Reading a minibinder's interface, swap by swap

The target, a MoaD/ThiS family protein from a Chloroflexota bacterium: MQAMEATTAPTKVIYGVNELDLDLAGKSIRGIWKVLEQVLNIPRDAAVSVNGDRVQDDYVVRPGDEIEFQKQAGVKGRSA

The starting minibinder, 84 residues long: GLSAEPEFKKLKDGNYRPIMRMSKELEDFLLNPKDPERKRAIRILAEIRDRFIREARRRLSGKSRENAIRFARDFYENWKRILQ

Backbone model:
């Protein structure tokens, strides 16, 4: 039985097929956005999700979070 | 020190995701770069790029290798642009 989340598990930043592993716990999405968008070529209007849930840019990253940036594609909802 | 380790994670579809695992010191520098160390950081990032490419060529093939190499190159070029 593991209730263990006490490690300094890296946070993960995913865009497309690529991943950066780094320690972003305690930082807000807003605080890291500009650097990440430049490094990973993320579109400025990208959506951001943490562990599969959409978040606002004031979300504060927690240890082990999986942060995913996604191109905005939902405007064409009737074609899906 | 300013360092990063290449990792390649096998996905369920059999392809590999390239992962850049940065040391805390490298992360801290890149998120708040100090002017006197920018040239040193660019040199270190070039070494990280070269090491990542060597490992991708050694451990991967096909599209996974091509993607990993592109990732390493883009990571370096983007950071170089940010730091200059």
């Amino acid at each position: 039985m593991q209730a263990m989340e006490a490690t300094t598990a890296p946070t993960k930043v995913i865009y497309g097929v690529n991943e950066l592993d780094l320690d972003l716990a305690g930082k807000s999405i807003r605080g890291i956005w500009k650097v990440l968008e430049q490094v990973l070529n993320i579109p400025r209007d990208a959506a951001v999700s943490v562990n599969g849930d959409r978040v606002q840019d004031d979300y504060v990253v927690r240890p082990g979070d999986e942060i995913e940036f996604q191109k905005q594609a939902g405007v064409k909802g009737r074609s899906a | 020190g300013l360092s990063a380790e290449p990792e390649f994670k096998k996905l369920k579809d059999g392809n590999y995701r390239p992962i850049m695992r940065m040391s805390k010191e490298l992360e801290d520098f890149l998120l708040n770069p100090k002017d006197p160390e920018r040239k040193r950081a660019i040199r270190i990032l070039a070494e990280i790029r070269d090491r990542f490419i060597r490992e991708a060529r050694r451990r991967l093939s096909g599209k996974s290798r091509e993607n990993a190499i592109r990732f390493a190159r883009d990571f370096y070029e983007n950071w170089k642009r940010i730091l200059q």

The site spans a target strand from Asn18 to Asp21, the loop after it, and a helix bearing Val35, Leu36, Gln38, Val39 and Leu40. The binder's second strand pairs with that strand, while its first and third helices cover the neighbouring surface. All structures and binding effects here come from computation, not measurement. Each mutant carries swaps in the binder and is compared with the incumbent, the best design so far.

Is it true that Arg17Ser/Asn67Glu would leave binding unaffected? No, predicted binding drops sharply, and no reliable pose emerges. The binder's strand residue Arg17 lies against the target's Ile14 and forms a salt bridge with Glu19, while Asn67, in the third helix, hydrogen-bonds to the target's Asn18. Serine cannot replace that bridge, and glutamate adds negative charge near an acidic strand; either could hurt.

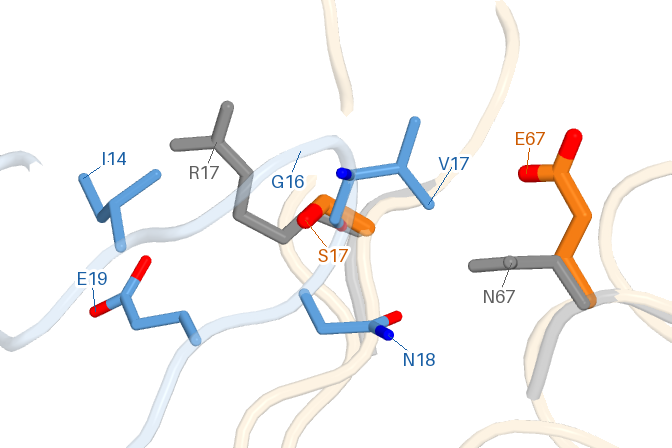
Arg17Ser/Asn67Glu is laid onto the earlier pose near the target's Ile14, Asn18 and Glu19, with old side chains gray, new ones orange and target residues blue. Dashes in these pictures mark polar contacts in a single prediction; the text goes by what most predictions agree on, which may be fewer bonds.

How does Met22Leu/Asn78Tyr change binding? It severely erodes predicted binding, leaving the placement uncertain. The binder's Met22 ends the paired strand, touching the target's Leu22. In the third helix, Asn78 hydrogen-bonds to the backbone of the target's Gln38 and Val39. A bulky tyrosine probably cannot mimic that small amide, though leucine may share the blame.

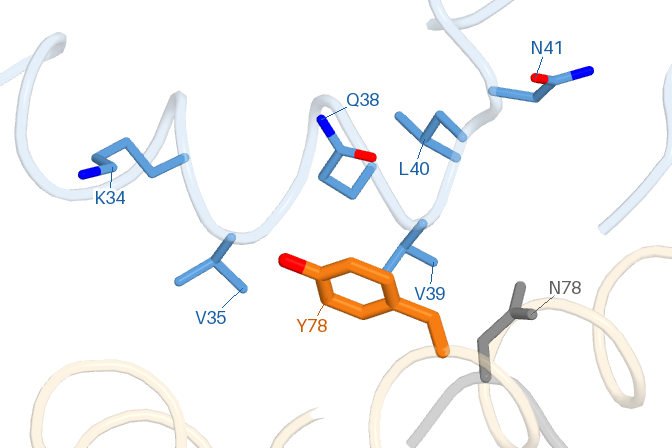
Asn78Tyr is shown with the target's Gln38, Val39 and Asn41.

Does Met22Pro/Phe71His lose affinity? Yes, much of the predicted affinity goes, along with any convincing pose. Proline lacks the backbone NH used in strand pairing, which may break position 22's link to the target's Asp21. Histidine is also more polar than the binder's Phe71, which rests on the target's Asn18 and Leu20.

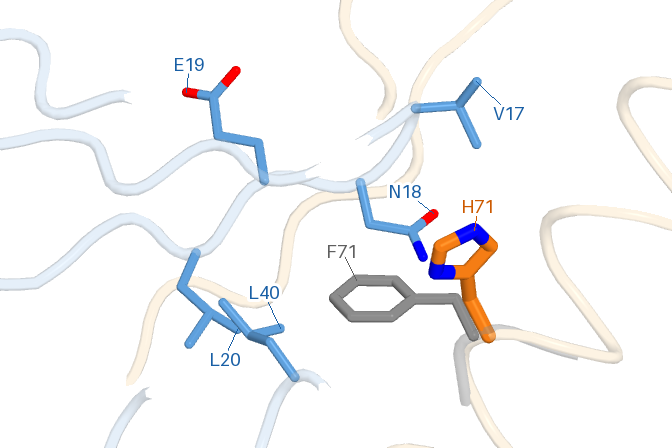
Phe71His is overlaid on the earlier pose beside the target's Asn18 and Leu20.

In deciding what to keep, should we expect Arg17Lys/Glu27Asp to bind worse than the incumbent? Yes, it is predicted to be worse. Lysine retains the salt bridge to the target's Glu19 but loses Ile14. In the binder's first helix, Asp27 keeps the glutamate's contacts but brings its charge close to the target's Asp23. Lost packing and repulsion are both plausible costs.

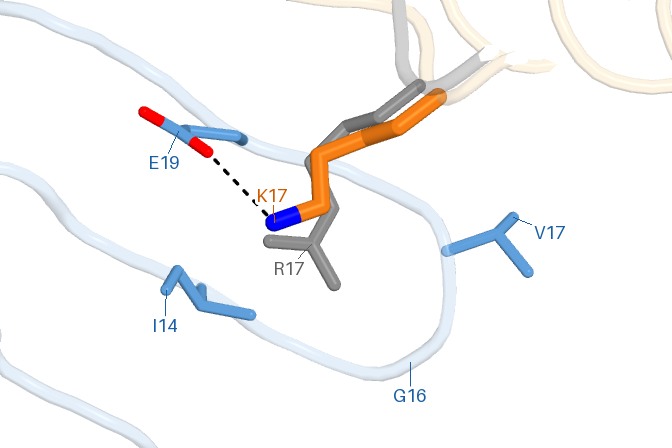
Arg17Lys is shown with the target's Ile14 and Glu19.

Is Glu27Trp/Ile82Leu predicted to strengthen or weaken binding? To strengthen it greatly, so this mutant becomes the incumbent. The binder's Glu27 touched the target's Leu22 and Asp23; tryptophan instead nestles against Leu22, Leu24, Val35 and Leu36. Leucine at 82, near the end of the third helix, only grazes the target, where isoleucine rested on Gln38.

Covering a hydrophobic patch with a broad ring is the likelier source of the gain, though neither swap is tested alone. Elsewhere, the binder's Lys24 loses its salt bridge to the target's Asp23, and its Phe71 now meets the target's Leu40 rather than Leu20.

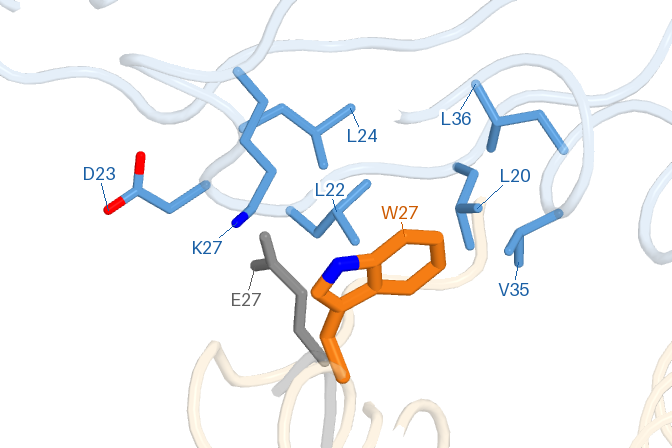
Glu27Trp is shown among the target's Leu22, Leu24, Val35 and Leu36.

Would Phe71Met leave binding as it is? No, computed binding falls steeply. Methionine keeps the contact with the target's Asn18 but misses Leu40, and the binder's Met22 slips off the target's Leu20. A flexible chain seems a poor substitute for a ring spanning the target's strand and helix.

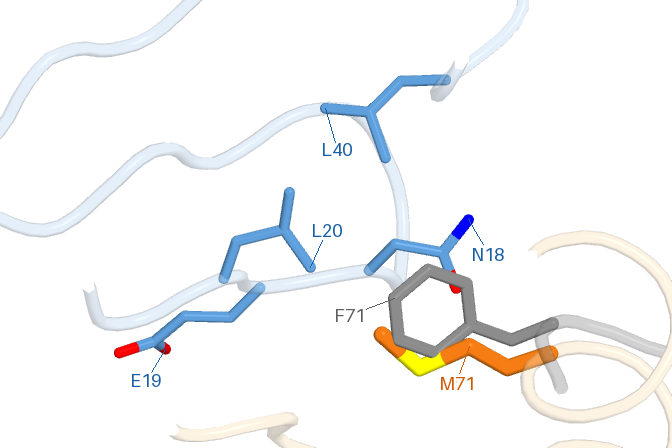
Phe71Met is shown with the target's Asn18 and Leu40.

What does Arg21Gln/Asn78Leu do to binding? It badly erodes predicted binding, and the model cannot settle on a pose. The binder's Arg21 lies against the target's Asp21, so glutamine removes a favourable charge. Leucine cannot make the hydrogen bonds of the binder's Asn78, which in this incumbent also reach the target's Asn41.

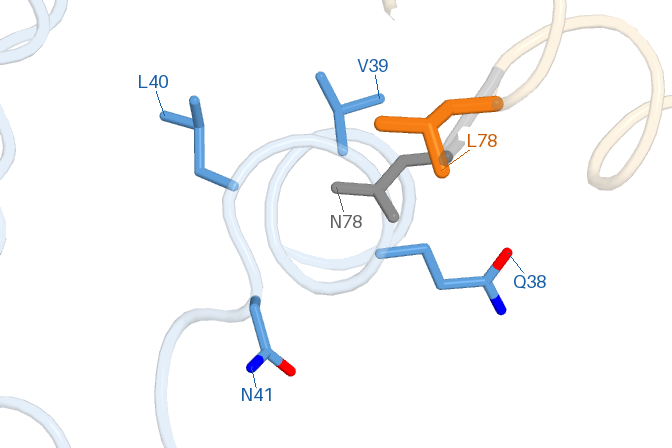
Asn78Leu is shown with the target's Gln38, Val39 and Asn41.

Does Met20Asn/Asn78Met lose affinity? Yes, the predicted loss is large, with no dependable pose. The binder's Met20 sits mid-strand, pairing with the backbone of the target's Glu19 and Asp21 and covering Leu20. The swaps put a polar group on a greasy spot and a greasy group on a polar one, and both may be costly.

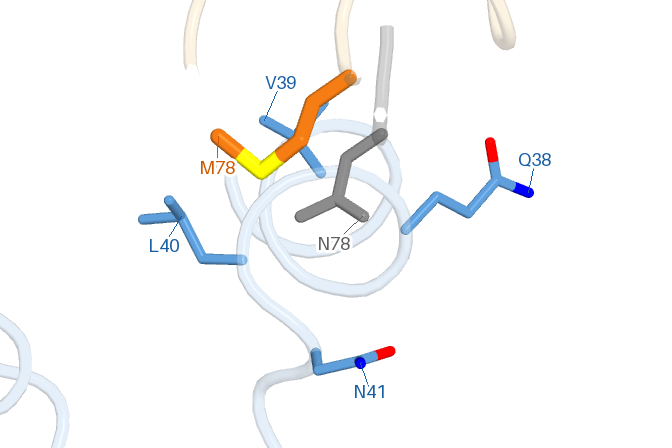
Asn78Met is shown beside the target's Gln38 to Asn41.

Should we expect Arg17Tyr/Met20His to bind worse than the incumbent? Yes, far worse in the prediction. Tyrosine touches the target's Val17 but gives up arginine's contact with Glu19 and hydrogen bond to the Gly16 backbone. Histidine preserves the strand pairing and still touches the target's Leu20, although the binder's Met22 no longer does. New contacts elsewhere, including a salt bridge from the binder's Lys9 to the target's Glu19, evidently fail to compensate.

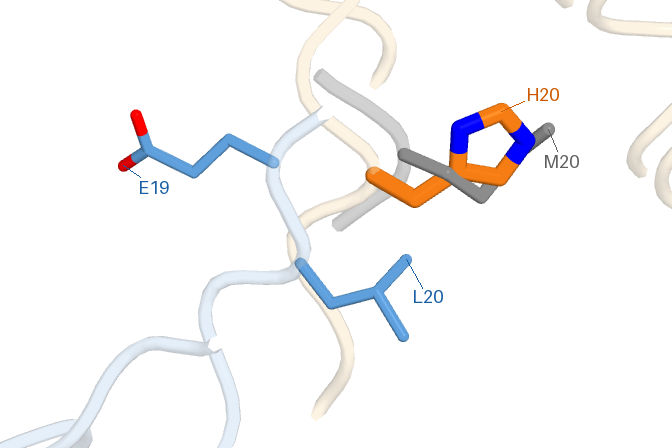
Met20His is shown with the target's Glu19 and Leu20.

Is Phe71Trp/Asp74Ser predicted to strengthen or weaken binding? To weaken it. Tryptophan keeps the target's Asn18 and Leu40 and adds Glu19. Serine, on the same binder helix, hydrogen-bonds to the target's Asn41, which aspartate only brushed. The binder's Lys24 leaves the target's Asp23, but the contacts do not clearly explain the decline.

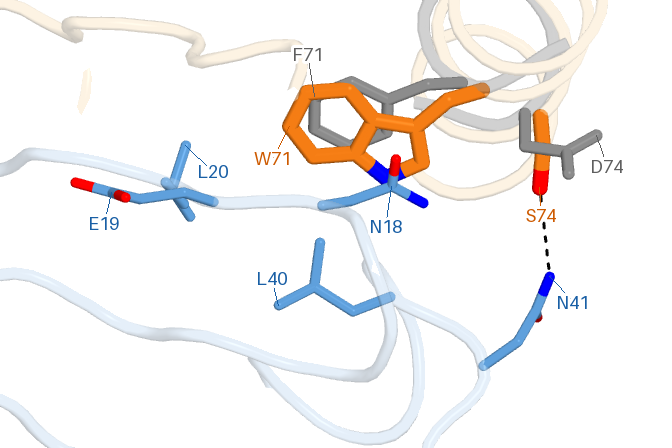
Phe71Trp/Asp74Ser is shown with the target's Asn18, Glu19, Leu40 and Asn41.

Is it true that Met22Tyr/Leu82Tyr would make no difference? No, modelled binding drops a long way. Tyrosine at 82 gains packing on the target's Val35 and Gln38, but tyrosine at 22 loses methionine's hold on Leu20 and Leu22 and its backbone bond to Asp21. The binder's Pro18, Met20 and Trp27 shed contacts too, suggesting that added bulk unseats the strand.

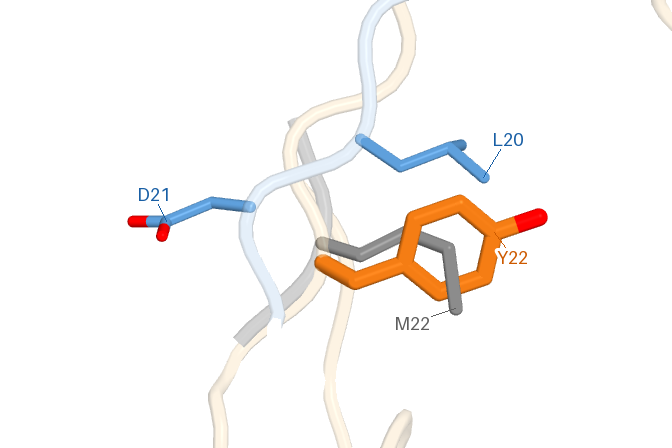
Met22Tyr is shown near the target's Leu20 and Asp21, with the old binder laid onto the new pose.

How does Lys9Ala/Asn78Thr change binding? It sharply reduces predicted binding, and no trustworthy pose remains. Alanine, in the binder's first strand, removes a charge near the target's Lys12, which ought to ease repulsion. Suspicion therefore falls on threonine, polar but perhaps too short to reproduce Asn78's hydrogen bonds.

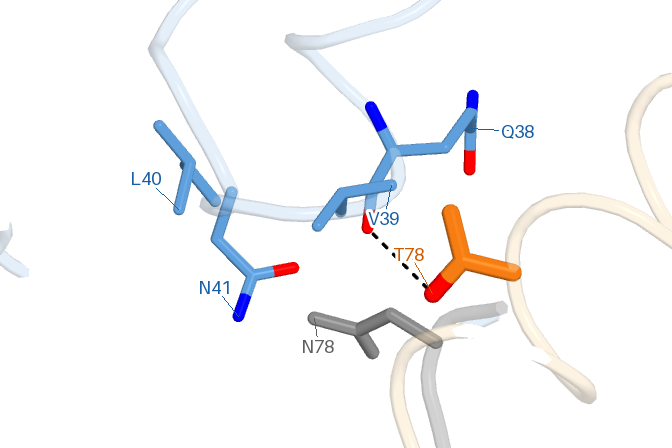
Asn78Thr is shown with the target's Gln38, Val39 and Asn41.

Does Arg17Pro lose affinity? Yes, predicted affinity plunges, and the binder's position becomes unclear. Proline cannot supply arginine's contacts with the target's Gly16 and Glu19, and its ring may also distort the start of the pairing strand.

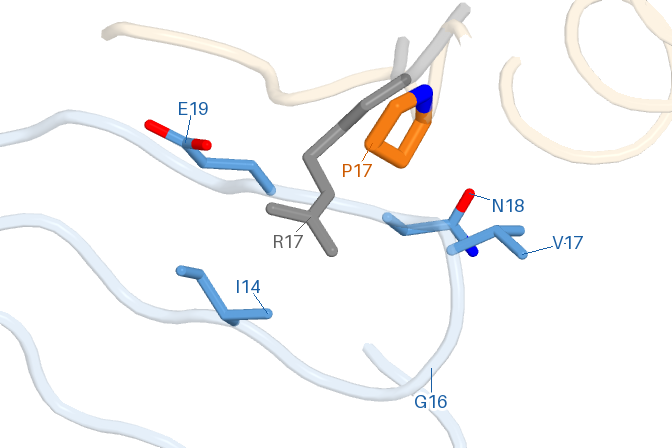
Arg17Pro is superposed on the earlier pose near the target's Gly16 and Glu19.

Should we expect Pro18Asn to bind worse than the incumbent? No, it is predicted to bind better and becomes the incumbent. Proline already pairs with the backbone of the target's Glu19. Asparagine keeps that link, adds a backbone bond to Val17, and hydrogen-bonds to the target's own Asn18. Freeing the backbone NH probably lets the shared sheet extend. Alongside, the binder's Arg17 regains the target's Ile14, and its Leu82 settles on Gln38.

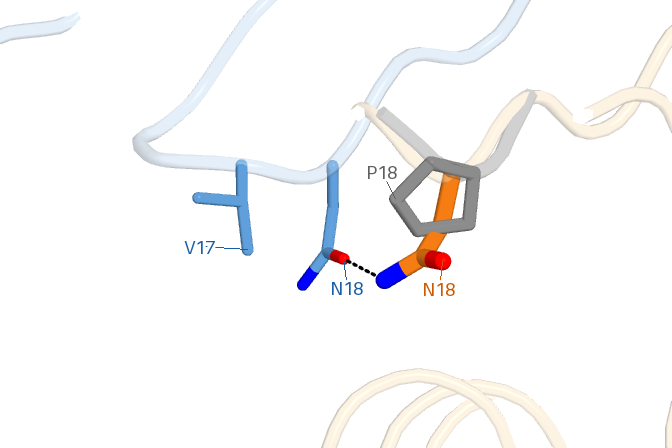
Pro18Asn is shown with the target's Val17 and Asn18.

Is Ile19Leu/Leu31Tyr predicted to strengthen or weaken binding? To weaken it greatly, with no credible pose. The binder's Ile19 lies across the target's Glu19 and Asp21, and its Leu31, in the first helix, meets Val35. Leucine favours strands less than isoleucine does, and tyrosine may crowd the target's helix; their effects cannot be separated here.

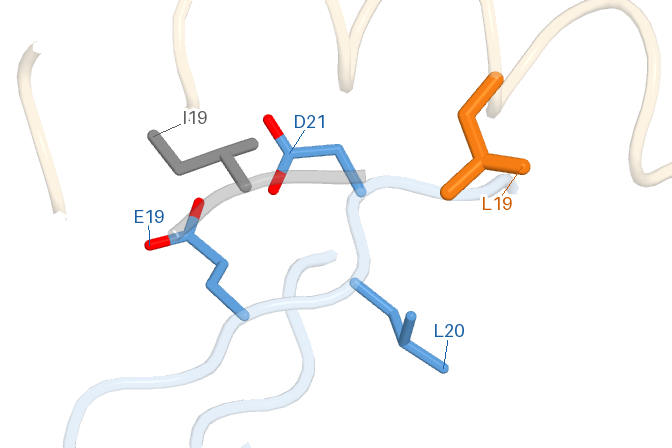
Ile19Leu is laid onto the earlier pose beside the target's Glu19 and Asp21.

Would Phe71Leu leave binding unaffected? No, predicted binding drops. Like methionine, leucine touches the target's Asn18 but falls short of Leu40, and the binder's Phe75 loses the target's Leu20. Hydrophobicity alone appears insufficient without the right shape.

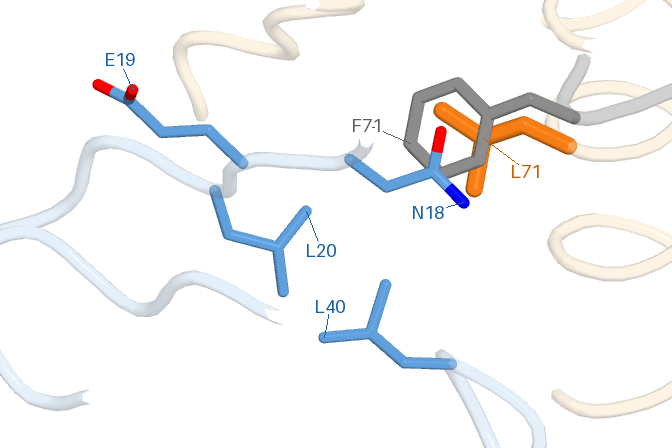
Phe71Leu is shown with the target's Asn18, Leu20 and Leu40.

What does Leu31Ala do to binding? It erodes predicted binding. Alanine makes no lasting contact where leucine met the target's Val35. The binder's Trp27 picks up the target's Ile32, but that apparently does not offset the exposed hydrophobic surface.

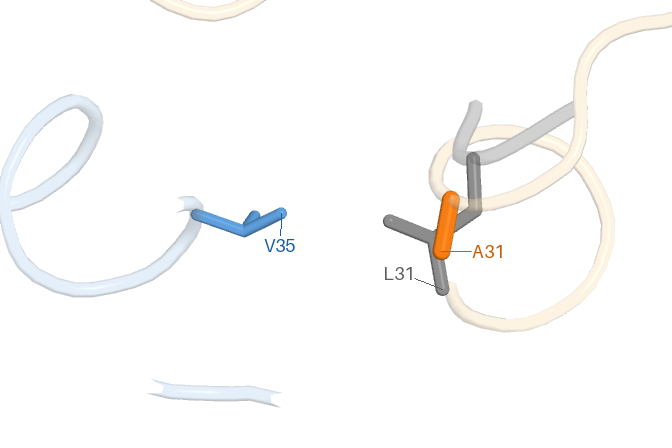
Leu31Ala is shown with the target's Val35.

Does Glu37Gly/Leu82Arg lose affinity? No, it gains predicted affinity and becomes the incumbent. Position 37, in the binder's second helix, has no steady target contact before or after. Leucine at 82 simply rested on the target's Gln38, whereas arginine hydrogen-bonds to it and packs against Val35. A long chain with a polar tip plausibly suits this mixed surface, though an indirect effect of glycine remains possible.

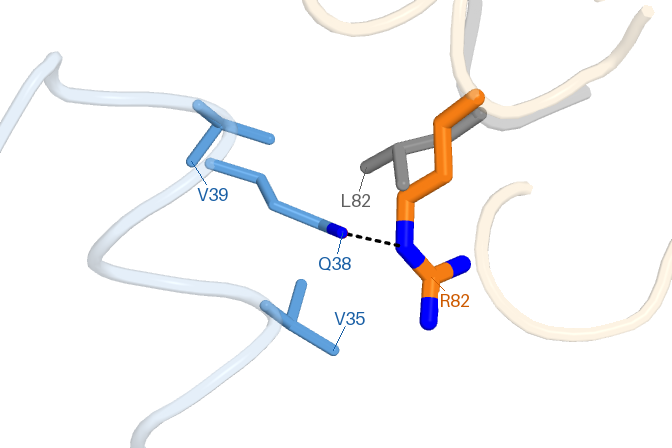
Leu82Arg is shown with the target's Val35 and Gln38.

That mutant is the best overall, with a confidently modelled interface and far better predicted binding than the start. It carries Pro18Asn/Glu27Trp/Glu37Gly/Ile82Arg: GLSAEPEFKKLKDGNYRNIMRMSKELWDFLLNPKDPGRKRAIRILAEIRDRFIREARRRLSGKSRENAIRFARDFYENWKRRLQ

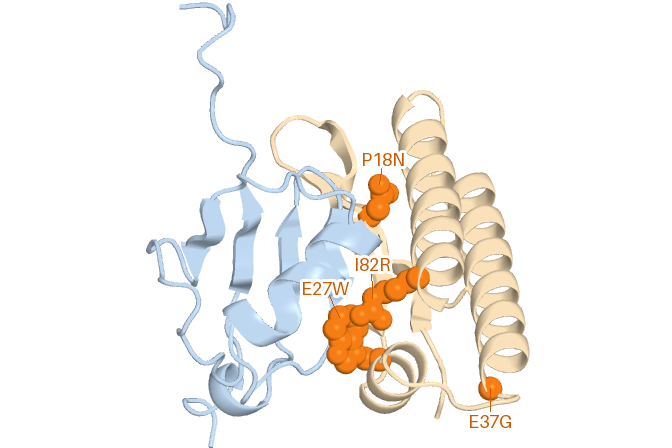
The final complex shows the target in pale blue and the binder in pale orange, with side chains that differ from the start as orange spheres.

For this target, the predictions favour a binder strand that pairs continuously with the target's Val17 to Asp21. They prefer arginine at binder position 17, beside the target's Ile14 and Glu19, and asparagine over proline at 18. The best design also retains Ile19, Met20, Arg21 and Met22, with the methionines covering the target's Leu20.

They also favour close hydrophobic packing: tryptophan at binder position 27 against the target's Leu22, Leu24, Val35 and Leu36, leucine at 31 on Val35, and phenylalanine at 71 reaching Leu40, alongside the binder's untested Phe75 and Trp79. At the end of the target's helix, they favour hydrogen bonding from the binder's Asn78 and Arg82. Every mutant lacking Asn78 loses its pose, although each carries another swap too.

The predictions discourage proline in the pairing strand, a bulky ring at binder position 22, acidic side chains near the target's Asp23, and shrinking 31 or 71. Much of this evidence comes from paired swaps, so the firmest lessons concern binder positions 17, 18, 31 and 71, where swaps are also tested alone.